Mutational analysis of an antibody Fv against MitTx-beta

The target is MitTx-beta, a basic phospholipase A2 homolog from the venom of the Texas coral snake, Micrurus tener tener.

Target sequence: NLNQFRLMIKCTNDRVWADFVDYGCYCVARDSNTPVDDLDRCCQAQKQCYDEAVKVHGCKPLVMFYSFECRYLASDLDCSGNNTKCRNFVCNCDRTATLCILTATYNRNNHKIDPSRCQ

Starting Fv: VH: EVQLVQSGAEVKKPGSSVKVSCKASGYTFTKDWSSWVRQAPGQGLEWMGEISFGSGRTYYAQKFQGRVTITADESTSTAYMELSSLRSEDTAVYYCARHVERRGKPTAYWGQGTLVTVSS VL: NFMLTQPHSVSESPGKTVTISCTRSSGNILRNYVQWYQQRPGSAPTTVIYRGKKRASGVPDRFSGSIDSSSNSASLTISGLKTEDEADYYCQSVDSSTKGTVFGGGTKLTVL

The two are predicted to dock like this:
Amino acid sequence: NLNQFRLMIKCTNDRVWADFVDYGCYCVARDSNTPVDDLDRCCQAQKQCYDEAVKVHGCKPLVMFYSFECRYLASDLDCSGNNTKCRNFVCNCDRTATLCILTATYNRNNHKIDPSRCQ
Amino acid sequence: EVQLVQSGAEVKKPGSSVKVSCKASGYTFTKDWSSWVRQAPGQGLEWMGEISFGSGRTYYAQKFQGRVTITADESTSTAYMELSSLRSEDTAVYYCARHVERRGKPTAYWGQGTLVTVSS
Amino acid sequence: NFMLTQPHSVSESPGKTVTISCTRSSGNILRNYVQWYQQRPGSAPTTVIYRGKKRASGVPDRFSGSIDSSSNSASLTISGLKTEDEADYYCQSVDSSTKGTVFGGGTKLTVL
Repeated sequence: NLNQFRLMIKCTNDRVWADFVDYGCYCVARDSNTPVDDLDRCCQAQKQCYDEAVKVHGCKPLVMFYSFECRYLASDLDCSGNNTKCRNFVCNCDRTATLCILTATYNRNNHKIDPSRCQ
Repeated sequence: EVQLVQSGAEVKKPGSSVKVSCKASGYTFTKDWSSWVRQAPGQGLEWMGEISFGSGRTYYAQKFQGRVTITADESTSTAYMELSSLRSEDTAVYYCARHVERRGKPTAYWGQGTLVTVSS
Repeated sequence: NFMLTQPHSVSESPGKTVTISCTRSSGNILRNYVQWYQQRPGSAPTTVIYRGKKRASGVPDRFSGSIDSSSNSASLTISGLKTEDEADYYCQSVDSSTKGTVFGGGTKLTVL
């Protein structure tokens, strides 16, 4: 669920979790029409990964728990300890989003934007 | 005070094995990693592998795959590195390190190093 | 699968600024953070920079790290050089596909 995702962000990113909450139109775990930048597109892809988890695999990404390990010096995440298809799939949704966010530029003007921009 | 104390220097013959220990004290570590890095005389640092104390999961450098075994004993907070089929080019100082999150920050502690000399 | 290339040596006078480069031969340097280690003669390495830009505990703020994605490189910059900064410096990163860790070849810093 999103608590594990928060811990992934904490493991890999020097920005606090609050900076990502309500970022753009998709971050975090929101559904919308138009991402506003590359970072928001990472969160859009995460939402699409969650939709696949629900529709194709019957998972509950916002409720279920998974485990991961943080390789602190590598800023890398290890999902291989998960023992169900759903745990592994959702863990990798969040891992992919976290690594995507690392390569994206954070724009302060895109935090807590007017909802009309997400139409 | 956090300390990593490694086992003493060893002199080994080619073809034999060596097992180096690394005991951490002064802090109770949770969900930490132990890594092993060696340094041949006059050379740079070379990563050998690492182990998670939490899961026992290991990663090895391809160069050492099949010759190195890294283990951990959580109850004694001790990591071990065993290198087999020793050659003269394995002469090096072997360092252990522990990688933890402490007070919200990634932190590494290093052992003092263990000299392993391989000679006939 | 990749190399981290550092200059073999750099030197500069006390009080000046030096920059040590670390270039990743393949893969995007932004996908895995770069760490920097300092090793004084006869001592174990110590961490000076983690996550590309963050100073480890107890490291003076004259040490800084940066990433240049266009050249696929990281840099360690030391301003206000002091004689105690004379050491070997190593960068380090990870291969995301193999999970293997790679050190750069090391840079000997001389303060003259």

The site centers on the target stretch from Glu69 to Ser80, where charged Glu69, Arg71 and Asp78 flank the largely nonpolar Tyr72, Leu73 and Ala74. It also includes Lys10 to Asp14 and a helix bearing Leu99, Leu102 and Thr103. Binder residues carry H: (heavy) or L: (light) and are numbered sequentially along each chain; target residues have no prefix.

All structures and binding effects here are computed predictions, not measurements. Each mutant is made from the parent, the best design so far, and replaces it only if predicted to bind better.

1. If H:W33L and H:R57N are made, binding is likely to be comparable. In CDR-H1, H:Leu33 keeps the tryptophan's contact with Arg71 but loses those with Glu69 and the Cys70 backbone. In CDR-H2, H:Asn57 trades a salt bridge to Asp78 and a hydrogen bond to Ser80 for a hydrogen bond to Glu69, which may partly compensate.

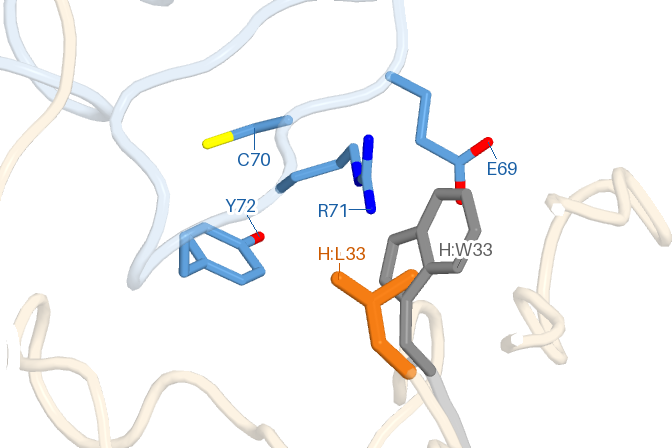
H:W33L beside Glu69, Cys70 and Arg71, with the old side chain gray, the new one orange and target residues blue. In every panel, a dashed line is a polar contact in that particular model; some don't hold up in repeat predictions, and the text doesn't count them.

2. Judged against the parent, L:R31S with L:Y33F confers no predicted change in binding. In CDR-L1, L:Ser31 leaves Thr103 and bonds to Arg95 through its backbone. Lacking a hydroxyl, L:Phe33 loses the hydrogen bond to the Thr12 backbone, but as the Fv repositions it still lies against Thr12, Ser75 and Leu102 and adds Leu99.

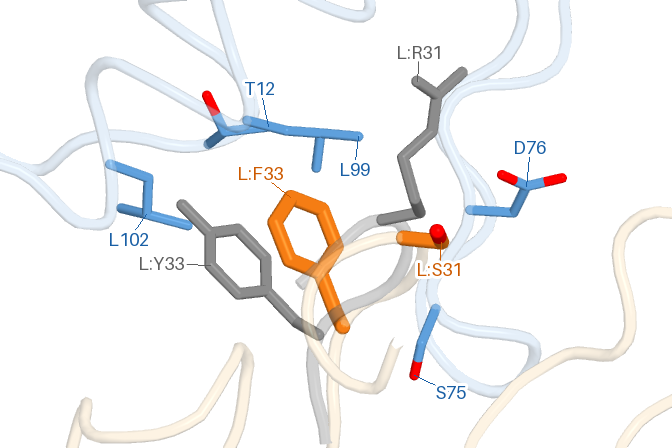
L:Y33F and L:R31S near Thr12, Ser75 and Leu102, with the old binder overlaid on the new pose.

3. Applied to the parent, H:H99F with L:K99R is modelled as binding-neutral. Both changes preserve the local interactions. In CDR-H3, phenylalanine replaces histidine against Leu73. In CDR-L3, arginine keeps the Asp76 salt bridge and adds a hydrogen bond to the Leu77 backbone, but remains near the similarly charged Arg95.

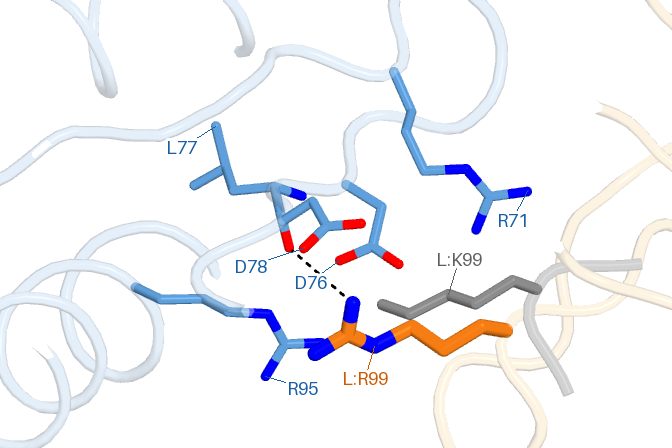
L:K99R with Arg71, Asp76, Leu77 and Arg95.

4. For H:W33K with H:R57K, the computed verdict is neutral. H:Lys33 replaces ring contact at Glu69 with a salt bridge while keeping Cys70 and Arg71, and H:Lys57 retains the links to Asp78 and Ser80. The long, cationic lysines appear to cover both original roles.

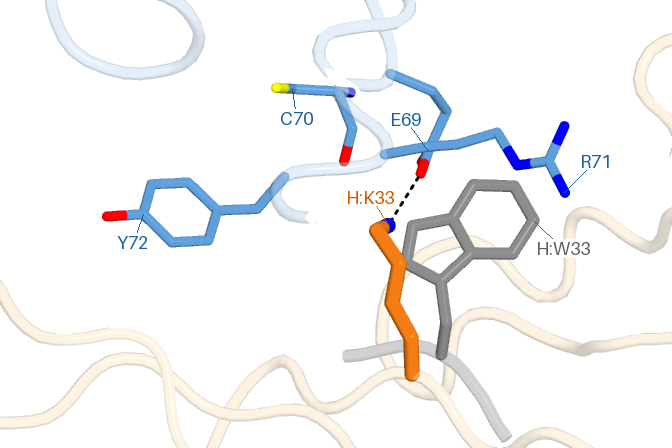
H:W33K with Glu69, Cys70 and Arg71.

5. In the H:W33D, H:V100L mutant, predicted binding is as strong as in the parent. H:Asp33 gives up the tryptophan's contacts for a hydrogen bond to the Tyr72 backbone, while H:Leu100 in CDR-H3, like valine, only grazes Tyr72. The indole therefore seems replaceable despite its broad contact.

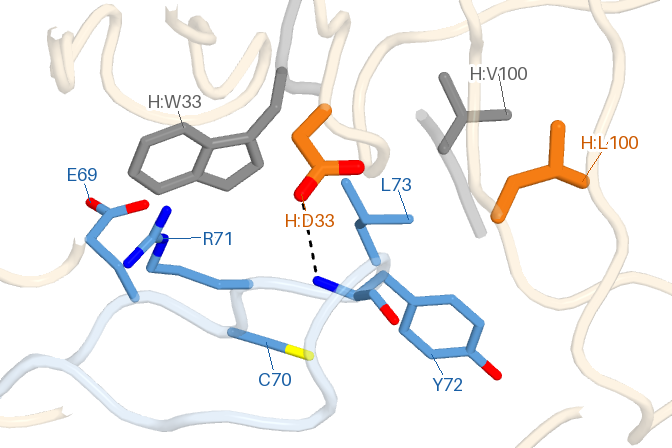
H:W33D and H:V100L along Glu69 to Leu73.

6. If L:R51T and L:T101Q are made, binding is expected to be comparable. In CDR-L2, the shorter L:Thr51 loses hydrogen bonds to the Lys10 and Cys11 backbones and meets Tyr72 instead. L:Gln101 in CDR-L3 stays at the margin of Arg71. New contacts from H:Pro106 to Tyr72 and Leu73 may offset the loss.

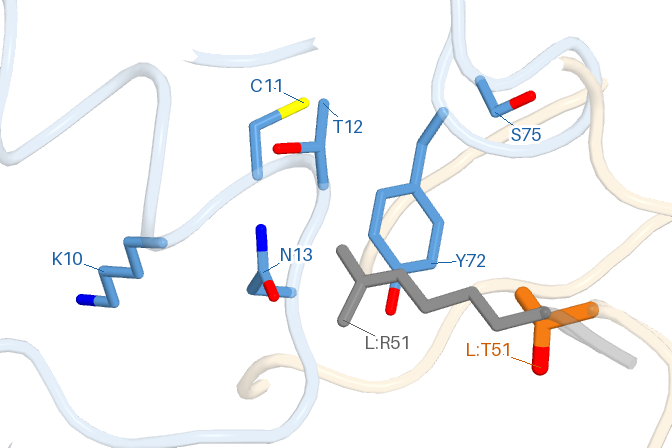
L:R51T with Lys10, Cys11 and Tyr72.

7. Relative to the parent, H:Y59E with L:Y33T confers no change in modelled binding. In CDR-H2, H:Glu59 abandons the tyrosine's contacts with Arg71 and Asp78, and L:Thr33 exchanges Thr12, Ser75 and Leu102 for hydrogen bonds to Asp76. The Fv settles differently, so the tie may reflect an alternative fit.

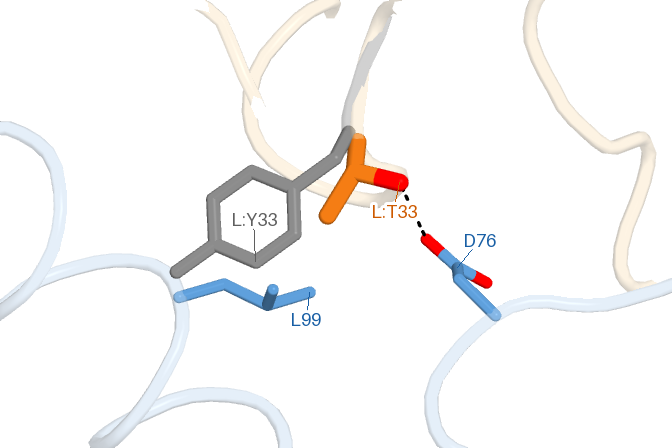
L:Y33T near Asp76 and Leu99, with the old binder overlaid on the new pose.

8. Applied to the parent, L:V34K with L:T101P is predicted to favor binding. Whereas threonine only brushes Arg71, L:Pro101 rests against Leu73, a suitable partner for its nonpolar ring. The salt bridge from L:Lys99 to Asp76 is lost. Position L:34 in CDR-L1 makes no stable contact before or after, though an indirect effect is possible. Both mutations enter the parent.

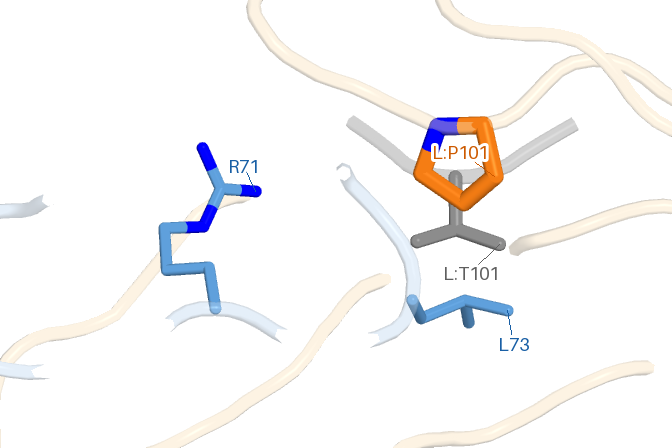
L:T101P with Arg71 and Leu73.

9. For H:H99I with L:P101Y, the predicted verdict is neutral. H:Ile99 maintains contact with Leu73, and L:Tyr101 meets Ala74 in place of Leu73. This nonpolar patch seems to accept several side-chain shapes.

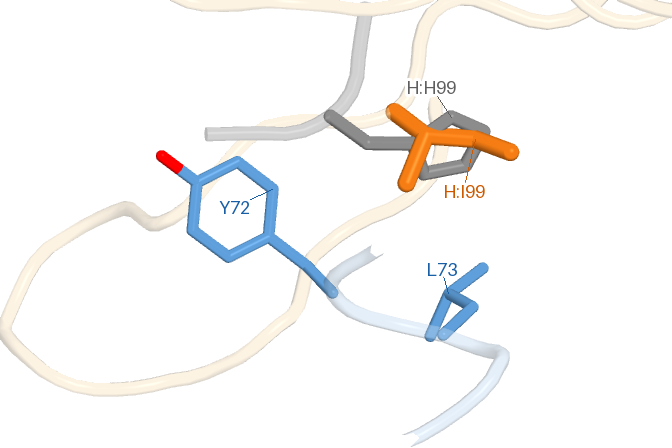
H:H99I with Tyr72 and Leu73.

10. In the H:S52H, H:E101R mutant, modelled binding is weaker than in the parent. H:His52 in CDR-H2 keeps the hydrogen bond to Glu69, but neighboring H:Ser55 loses its own. H:Arg101 in CDR-H3 still touches Tyr72 but brings positive charge near Lys10. Either crowding or repulsion could contribute.

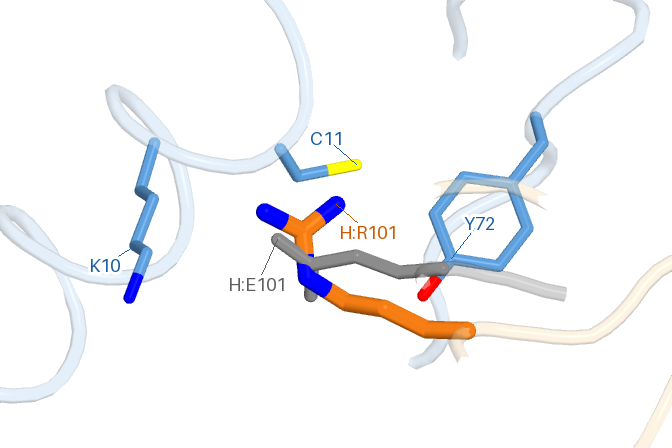
H:E101R with Lys10, Cys11 and Tyr72.

11. If H:S55R and H:A108Y are made, binding is predicted to be poorer. H:Arg55 replaces a hydrogen bond to Glu69 with salt bridges to Glu69 and Asp78. In CDR-H3, H:Tyr108 skims Tyr72 and Leu73, where alanine has no stable contact. H:His99 loses Leu73 and H:Glu101 loses Tyr72, which may outweigh the added charge pairing.

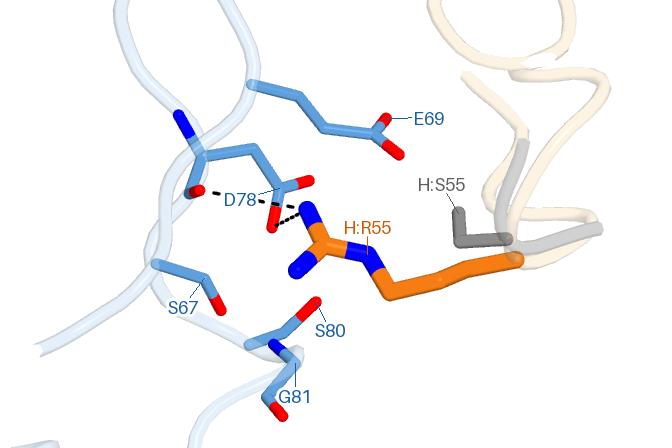
H:S55R with Glu69, Asp78 and Gly81.

12. Judged against the parent, H:P106K with L:K54H confers diminished predicted binding. H:Lys106 in CDR-H3 engages Tyr72 more fully than proline, and L:His54 in CDR-L2 adds a hydrogen bond to the existing Asp14 contact. However, L:Arg51 loses its Asp14 salt bridge and H:His99 again parts from Leu73, a possible common cause with mutant 11.

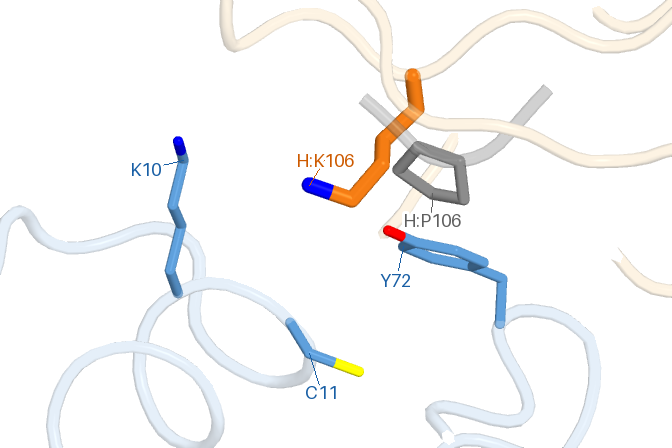
H:P106K with Lys10, Cys11 and Tyr72.

13. For H:Y59E with L:Q35Y, the computed verdict is a loss. H:Glu59 gives up the hydrogen bond to Asp78 and most contact with Arg71. In CDR-L1, L:Tyr35 bonds to the Tyr72 backbone, whereas glutamine only grazes Leu73. Because mutant 7 tolerates H:Y59E, the cost may lie in L:Q35Y or in the different background.

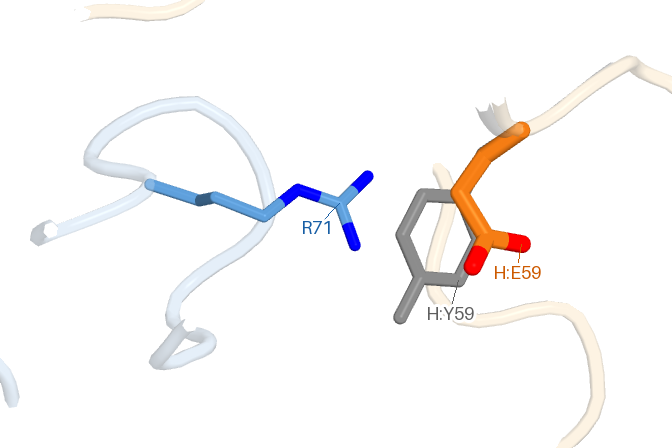
H:Y59E near Arg71, with the old binder overlaid on the new pose.

14. In the L:R51Y, L:V94A mutant, predicted binding is stronger than in the parent. L:Tyr51 lies against Asp14, without the arginine's salt bridge to it or its contacts with Cys11 and Asn13. The smaller L:Ala94 in CDR-L3 still touches Ala74. L:Lys99 is no longer close to Arg95, perhaps easing repulsion, but the contacts do not clearly explain the gain. Both mutations are carried forward.

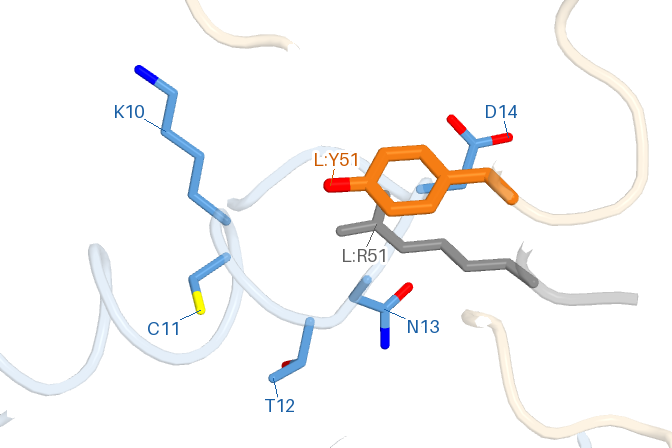
L:R51Y along Lys10 to Asp14.

15. If H:S52H and H:H99F are made, binding is expected to be far poorer. H:Phe99 adds Tyr72 to its Leu73 contact, but the Fv moves and both H:His52 and H:Ser55 lose their hydrogen bonds to Glu69. Together with mutants 3 and 10, this suggests that histidine is too bulky at H:52.

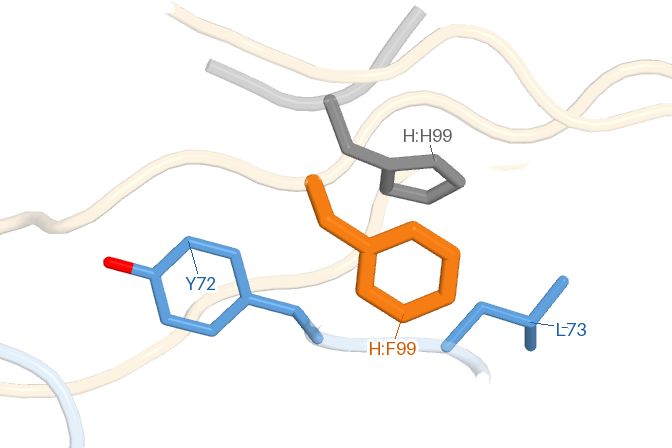
H:H99F with Tyr72 and Leu73.

16. Against the parent, H:E50Y with L:A94V confers greatly diminished modelled binding. In CDR-H2, H:Tyr50 forfeits the Arg71 salt bridge and meets Ala74 and Asp76 instead. L:Val94 extends its contact from Ala74 to Leu73 and Ser75, while the displaced Fv loses hydrogen bonds to Glu69 and Cys70. Earlier parents carry this valine, so the missing glutamate is the likelier cause.

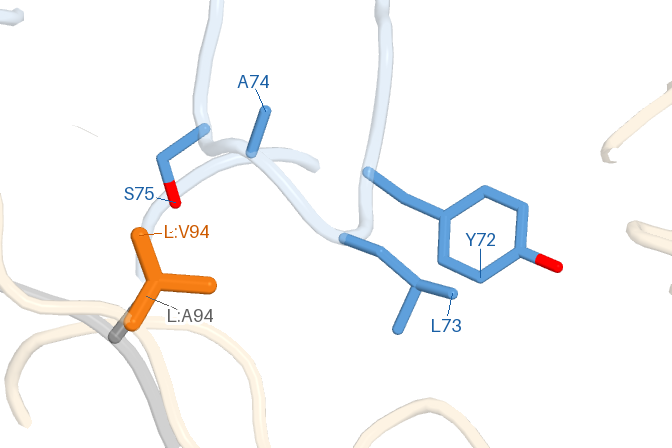
L:A94V near Leu73, Ala74 and Ser75, with the old binder overlaid on the new pose.

17. Applied to the parent, H:E101R with L:A94V is predicted to be binding-neutral. H:Arg101 stays against Tyr72 but hydrogen-bonds to the Lys10 backbone instead, and L:Val94 keeps Ala74. Their tolerance here points further toward H:S52H and H:E50Y as the liabilities in mutants 10 and 16.

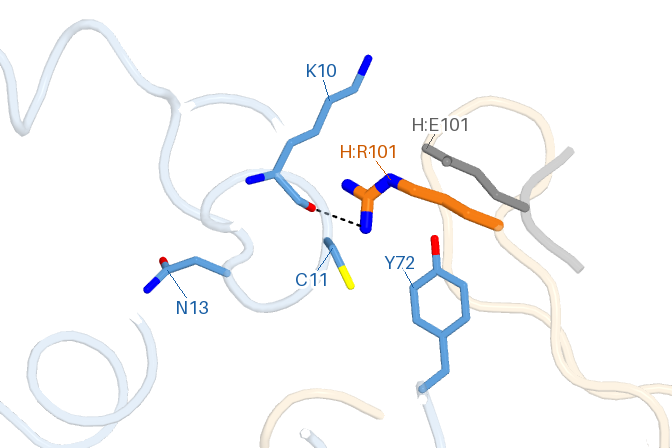
H:E101R with Lys10, Asn13 and Tyr72.

18. For H:H99F with L:R31P, the computed verdict is a gain. H:Phe99 offers Leu73 a more hydrophobic ring, and L:Pro31 drops the arginine's marginal contacts with Leu99, Leu102 and Thr103. Proline may stiffen CDR-L1, but neither mutation is tested alone, and H:H99F also occurs in a tie and a large loss. Both are retained.

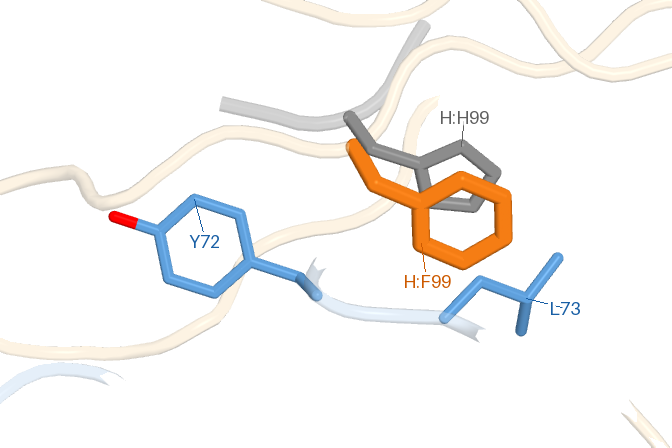
H:H99F beside Tyr72 and Leu73.

Mutant 18 is the best design, combining H:H99F, L:R31P, L:V34K, L:R51Y, L:V94A and L:T101P. It is predicted to bind far better than the starting Fv, with moderate confidence in the modelled interface.

Final Fv: VH: EVQLVQSGAEVKKPGSSVKVSCKASGYTFTKDWSSWVRQAPGQGLEWMGEISFGSGRTYYAQKFQGRVTITADESTSTAYMELSSLRSEDTAVYYCARFVERRGKPTAYWGQGTLVTVSS VL: NFMLTQPHSVSESPGKTVTISCTRSSGNILPNYKQWYQQRPGSAPTTVIYYGKKRASGVPDRFSGSIDSSSNSASLTISGLKTEDEADYYCQSADSSTKGPVFGGGTKLTVL

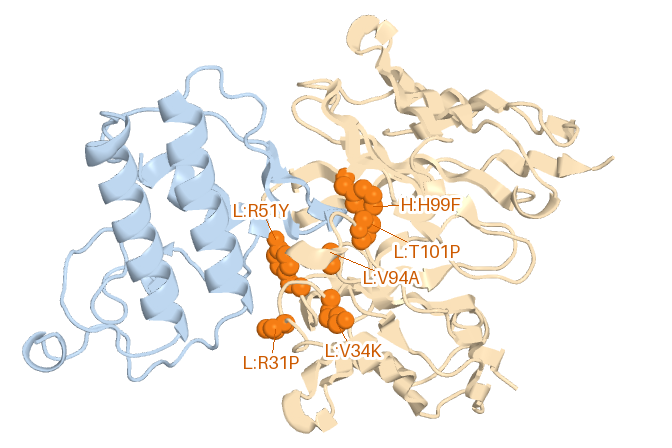
The final complex, with the target pale blue, the binder pale orange and side chains that differ from the start as orange spheres.

The predictions favor nonpolar cover for Leu73 and Ala74, supplied here by H:Phe99, L:Pro101 and L:Ala94. Beside it they favor an acid at H:50 for Arg71 and small hydroxyl side chains at H:52 and H:55 for Glu69. H:Tyr59 spans Arg71 and Asp78, and L:Tyr51 suits Asp14 without needing a charge. Positions H:33, H:57 and L:33 contact the target but tolerate varied replacements.

Because all mutations come in pairs, these assignments are inferences. The changes to avoid appear to be added bulk at H:52, removal of the charge at H:50, and substitutions that separate H:99 from Leu73, even when they add salt bridges elsewhere.